Student: The target is the bacterial phosphohistidine phosphatase SixA: MVVLVQHGKAKSEEEDPERGLKDEGFYETEKVARFLQNILKPSKIFCSMKKRAVQTAEVIAKILGGEIEKLDYINPLDDPKKVLPLCDESQEKVFVIVGHLPHLANLLKELTGSDCVSLKYSSFCALDKIEGKWKILWFITPDIINSSDFHSKFKKNF

The starting nanobody is: QVQLVESGGGLVQAGGSLRLSCAVSGRSVSRYNVGWFRQAPGKEREFVATIIPNSDFALYADSVKGRFTISRDTAKNMVFLQMNSLKIEDTALYYCAVLALAFSGGGFEVLSYDYWGQGTQVTVSS

Backbone model:
Amino acid sequence: MVVLVQHGKAKSEEEDPERGLKDEGFYETEKVARFLQNILKPSKIFCSMKKRAVQTAEVIAKILGGEIEKLDYINPLDDPKKVLPLCDESQEKVFVIVGHLPHLANLLKELTGSDCVSLKYSSFCALDKIEGKWKILWFITPDIINSSDFHSKFKKNF
Amino acid sequence: QVQLVESGGGLVQAGGSLRLSCAVSGRSVSRYNVGWFRQAPGKEREFVATIIPNSDFALYADSVKGRFTISRDTAKNMVFLQMNSLKIEDTALYYCAVLALAFSGGGFEVLSYDYWGQGTQVTVSS
């Protein structure tokens, strides 16, 4: 299983030359990760060298566990095909990849042949290779988790 | 590789109960969104229920809420649909399938359906 995560909302270069996460970026990433505590157990969390990706990965590791490994080939304009061997290595393990647009969107298209989801800040898109093809299992954005309808629907069946 | 087999259909009187089973091979049910769908004669296939991977959370169509309960047994790699207070309108061919789900600003939606079973017939008589 591979889970693609776009880094959380980041400061502008004017606010922070390293473009670390905004408070909202931390909060939204934390919300999705806490929702996933019963669903997702990462073995590895890969992230780019960019501060916003590293900080996002650290939030995920704190809540869900997993070892962080930084990669130098998942920057915004890098070739998504270089990530395909890493995705195939996951097999029955759970790999999280924290990266950027447009790279993650191009990677998603490379894996599935489709762009049926639009990645957002702190969104999590889970994929698995089923019968030789990568398929989306689920996709979650932080804005749905704040919805009263979302929480109500989940609690109704408990 | 991945195969789903439905069982437990039959003839039942209105107000009765029936339990459907979906046996999944090739992958663990704890990893997939497995859901139930149904198709009545002359109608389109409709969503009935699904269970969220590695959780006790389930989603239901409004037409079956409070009457149907979805559950899983990870040890047997099975998903179940308990159908209570059955109505004539519940008469259909029931399928299980693997789903892709999205949870975004508009709620939830089913993105795709894969690995359909053969189906099991449920017939509710008056």

Tutor: All structures and binding changes here are computational predictions, unconfirmed by measurement.

Student: Numbering each chain sequentially, what happens with binder phenylalanine 57 to leucine plus leucine 101 to aspartate?

Tutor: Phe57 in CDR2 rests on target Phe154, while Leu101 in CDR3 pairs its backbone with target Leu137 and Phe139. The variant is predicted to weaken binding greatly, and no reliable pose emerges. A charge beside that hydrophobic strand may be costly, but neither mutation is isolated.

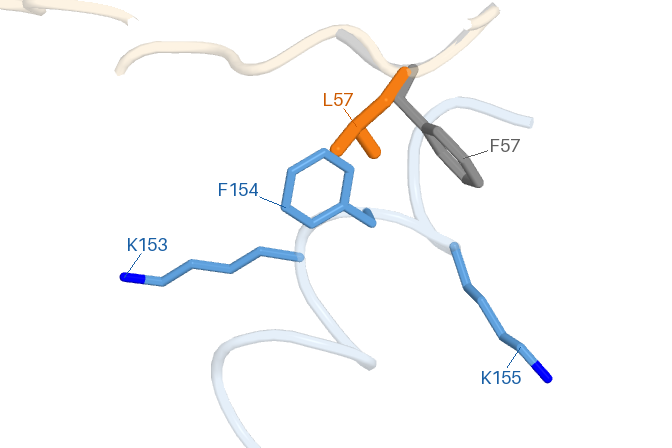
Phenylalanine 57 to leucine, overlaid on the parent's pose, with the old side chain gray, the new orange, and target Lys153, Phe154 and Lys155 blue. Only one of the repeated predictions is pictured each time, with dashes for its possible hydrogen bonds; the text goes by what most predictions agree on, which may be fewer bonds.

Student: And phenylalanine 103 to isoleucine?

Tutor: This CDR3 ring contacts target Ile140, Ile144, Phe150 and Phe154. Predicted binding is about the same, so the parent stays. Isoleucine loses target Phe154 but keeps the other contacts and the backbone hydrogen bonds, which apparently suffices.

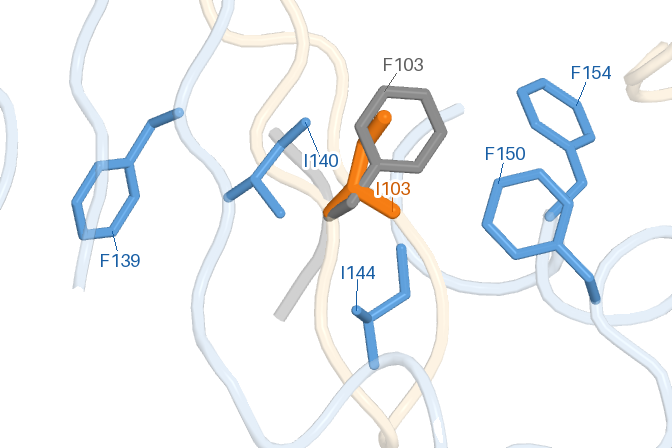
Phenylalanine 103 to isoleucine, among target Ile140, Ile144, Phe150 and Phe154.

Student: What about asparagine 54 to glutamine?

Tutor: Asn54 in CDR2 grazes target Asn38 and Ile39. Lengthening it is predicted to weaken binding. Glutamine adds only a faint contact with target Leu40, which doesn't explain the loss.

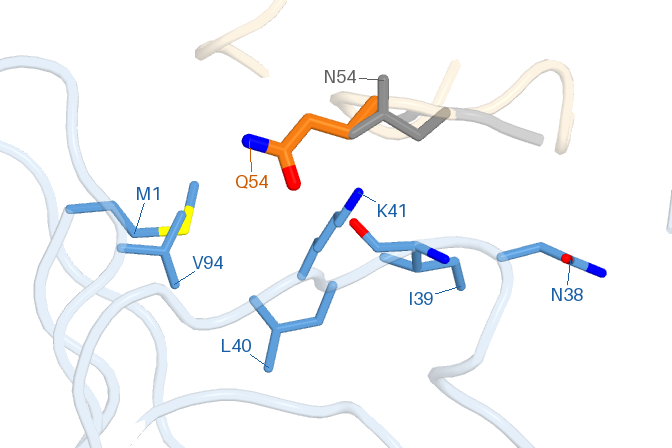
Asparagine 54 to glutamine, near target Asn38, Ile39 and Leu40.

Student: Glycine 105 to leucine?

Tutor: Gly105 in CDR3 lightly touches target Thr141, Asp143 and Ile144. Binding is predicted to weaken, and the variant's placement is uncertain. The loop may need glycine's flexibility or small size.

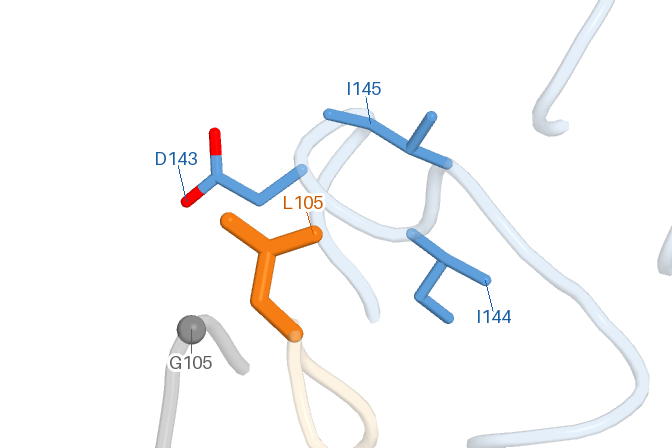
Glycine 105 to leucine, beside target Asp143, Ile144 and Ile145.

Student: And glycine 107 to tyrosine?

Tutor: Gly107, in the same loop, brushes target Ile144. Tyrosine is predicted to weaken binding sharply. There is no dependable pose to inspect, but a bulky ring could disturb the loop's shape.

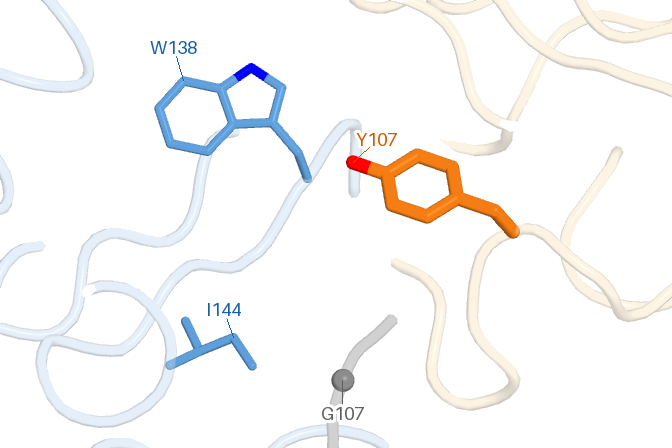
Glycine 107 to tyrosine, overlaid on the parent's pose, near target Trp138 and Ile144.

Student: What does tyrosine 32 to leucine do?

Tutor: Tyr32 in CDR1 lies against target Ile130 and Leu137. This mutation is predicted to strengthen binding, and the variant becomes the parent. Leucine keeps only the Ile130 contact, while binder Arg27 and Phe57 gain packing on target Ile130 and Ile39, respectively. A smaller hydrophobic residue may let the loops settle closer.

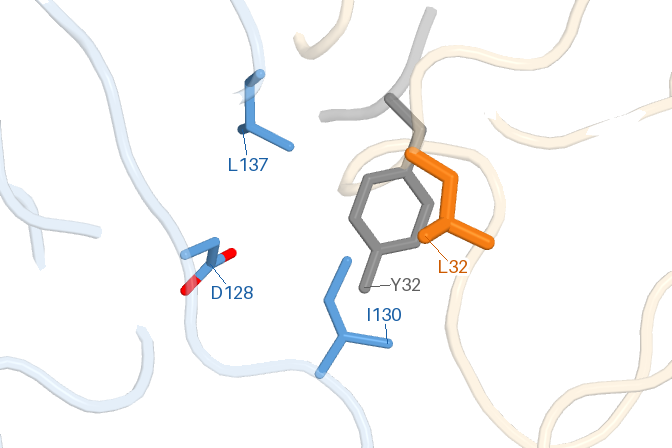
Tyrosine 32 to leucine, with target Asp128, Ile130 and Leu137.

Student: How about isoleucine 51 to glutamine with isoleucine 52 to alanine?

Tutor: In CDR2, Ile51 skims target Asn157 and Ile52 sits against target Ile39. Together the mutations are predicted to weaken binding. Gln51 keeps its marginal contact, but binder Ala52 and Phe57 both lose target Ile39. That lost hydrophobic packing is a plausible cause, though either mutation could contribute.

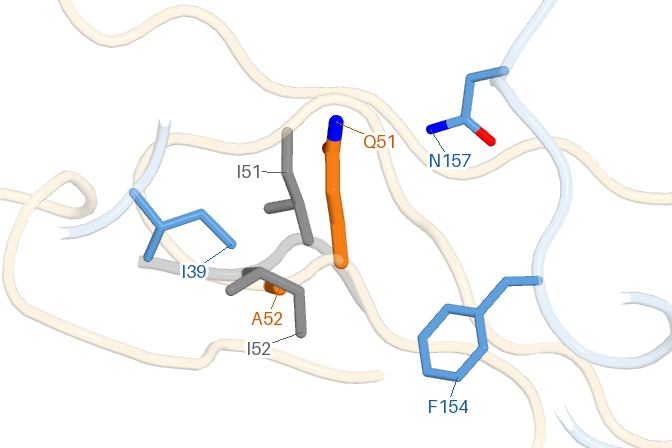
Isoleucine 51 to glutamine and isoleucine 52 to alanine, with target Ile39, Phe154 and Asn157.

Student: Proline 53 to alanine?

Tutor: Pro53 in CDR2 just reaches target Ile39, Leu137 and Trp138. Alanine is predicted to strengthen binding greatly and is carried forward. It makes little contact itself; binder Phe47 gains target Phe154, while binder Ile52 and Ala100 lose packing. Removing proline's backbone constraint may help, since the contacts alone don't explain the gain.

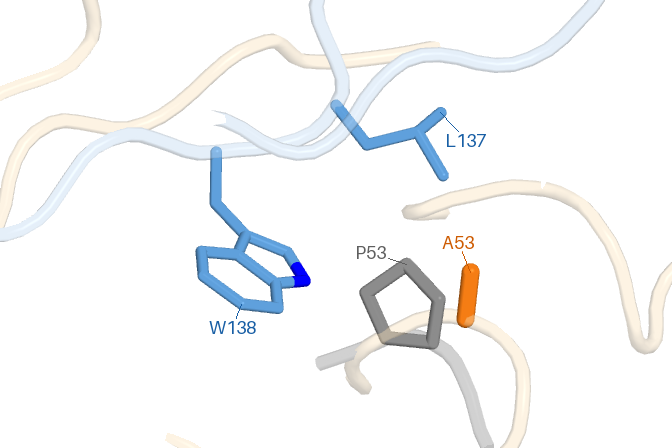
Proline 53 to alanine, beside target Leu137 and Trp138.

Student: What about serine 112 to leucine with tyrosine 115 to glutamate?

Tutor: In CDR3, Ser112 has no stable contact, while Tyr115 packs against and hydrogen-bonds to target Glu131. Predicted binding hardly moves, so neither mutation is kept. Leu112 reaches target Phe154, Glu115 disengages, and binder Asp114 loses its salt bridge to target Lys135. Gains and losses may cancel.

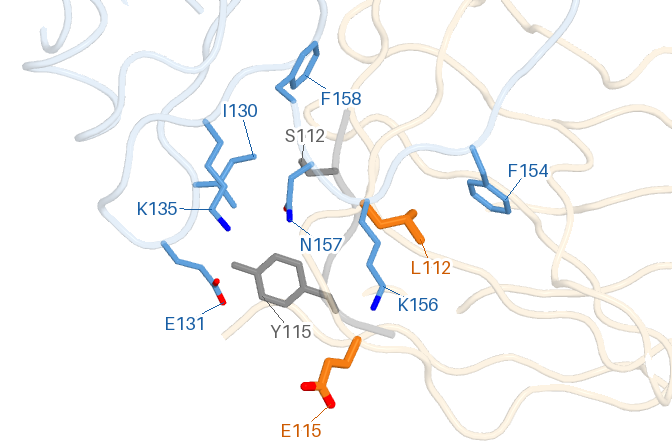
Serine 112 to leucine and tyrosine 115 to glutamate, with target Glu131, Lys135 and Phe154.

Student: Arginine 27 to tyrosine?

Tutor: Arg27 in CDR1 forms a salt bridge with target Asp128, bonds to the target's Lys129 backbone and leans on its Ile130. Binding is predicted to stay level, and the parent remains. Tyrosine preserves everything but the salt bridge, suggesting the charge is dispensable.

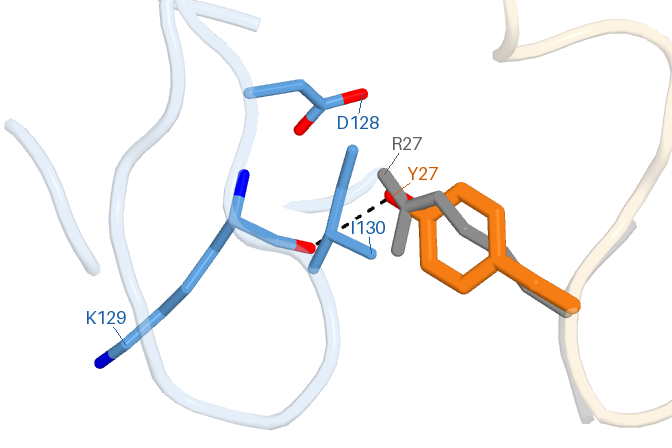
Arginine 27 to tyrosine, with target Asp128, Lys129 and Ile130.

Student: And serine 104 to asparagine?

Tutor: Ser104 in CDR3 grazes target Thr141, Asp143 and Ile144. The mutation is predicted to be neutral and isn't kept. Asparagine only brushes the latter two, so this side chain probably contributes little.

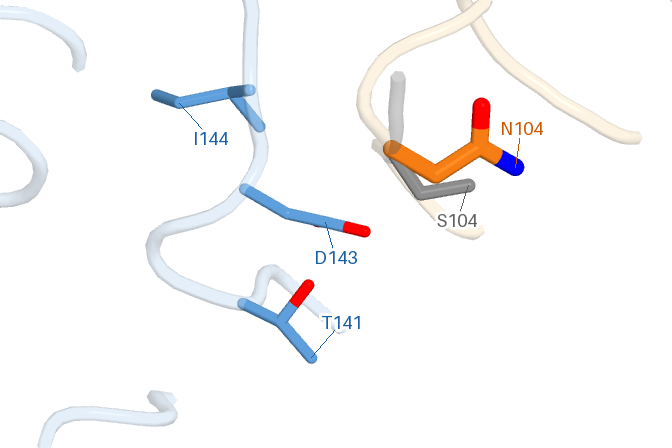
Serine 104 to asparagine, near target Thr141, Asp143 and Ile144.

Student: What happens with asparagine 33 to aspartate?

Tutor: Asn33 in CDR1 hydrogen-bonds to the backbone of target Leu137. The swap is predicted to weaken binding. Aspartate still touches that leucine but loses the bond, probably because a carboxylate cannot donate a hydrogen to a backbone carbonyl.

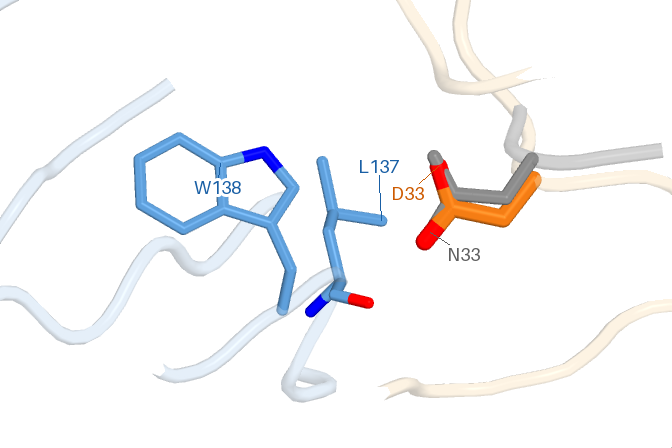
Asparagine 33 to aspartate, beside target Leu137 and Trp138.

Student: Alanine 100 to leucine with phenylalanine 108 to leucine?

Tutor: In CDR3, Ala100 skims target Ile136 and Leu137. Phe108 lies on target Phe150, His151 and Ser152, and pairs its backbone with target His151 and Lys153. This variant is predicted to weaken binding. The pose shifts, and Leu108 trades those contacts for target Phe154, while Leu100 stays marginal. The ring may anchor the loop, though added bulk at binder position 100 could also matter.

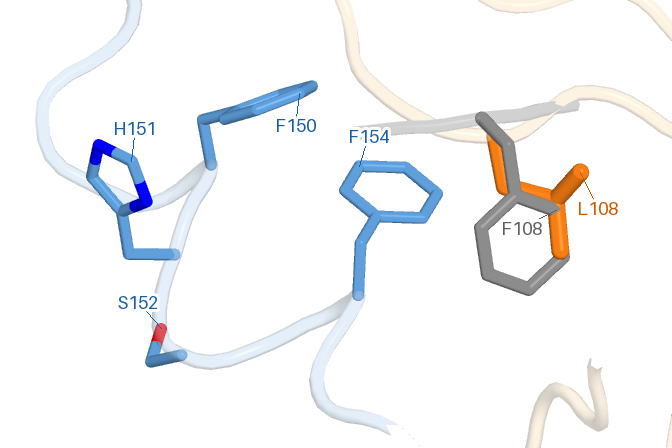
Phenylalanine 108 to leucine, with target Phe150, His151, Ser152 and Phe154.

Student: How about valine 110 to leucine?

Tutor: Val110 in CDR3 pairs its backbone with target Lys153 and contacts target Phe154. Predicted binding is essentially unchanged, so valine stays. Leucine keeps the packing and bonds through its backbone to target Asn157 instead, apparently an even exchange.

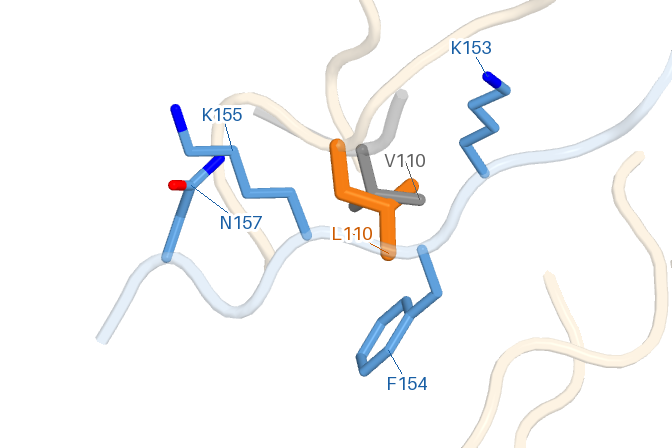
Valine 110 to leucine, with target Lys153, Phe154 and Asn157.

Student: And leucine 99 to valine with alanine 102 to leucine?

Tutor: These CDR3 residues lightly touch target Leu137 and Phe139, respectively. The pair is predicted to strengthen binding and is kept. Both light contacts persist, and Leu102 also brushes target Val117. Binder Ile52 and Ala100 gain packing on target Ile39 and Phe158, and binder Val110 pairs with target Lys155. Binder Phe47 leaves target Phe154, and binder Asp114 loses its salt bridge. The loop may sit better overall, but neither mutation can be credited alone.

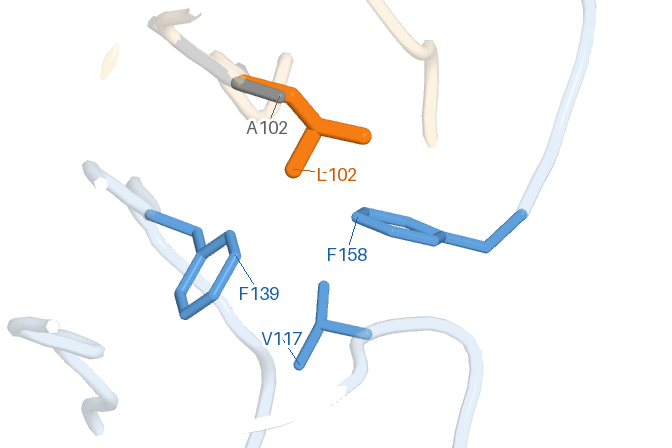
Alanine 102 to leucine, with target Val117, Phe139 and Phe158.

Student: Which design is best overall?

Tutor: The one combining Leu32, Ala53, Val99 and Leu102, predicted to bind far more strongly than the start: QVQLVESGGGLVQAGGSLRLSCAVSGRSVSRLNVGWFRQAPGKEREFVATIIANSDFALYADSVKGRFTISRDTAKNMVFLQMNSLKIEDTALYYCAVVALLFSGGGFEVLSYDYWGQGTQVTVSS

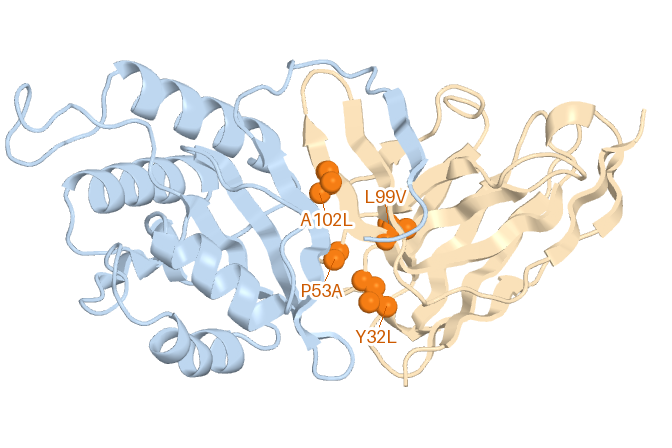
The final complex, with the target pale blue, the binder pale orange and mutated side chains as orange spheres.

Student: So what does SixA want from a binder?

Tutor: The predictions favor a CDR3 that pairs backbone to backbone: binder Leu101 and Phe103 along target Leu137 and Phe139, and binder Phe108 and Val110 along target His151 to Lys155. Hydrophobic packing surrounds this, with binder Leu32 on target Ile130, and binder Ile52 and Phe57 on target Ile39.

On the binder, they favor leucine over tyrosine at 32, alanine over proline at 53, a hydrogen-bond donor at 33, and Val99 together with Leu102. Positions 27, 103, 104 and 110 tolerate the replacements tried. They disfavor bulk at Gly105 or Gly107, aspartate at 33 and glutamine at 54. Less certainly, because the mutations come in pairs, they argue against a charge at 101 and against shrinking Ile52 or Phe108.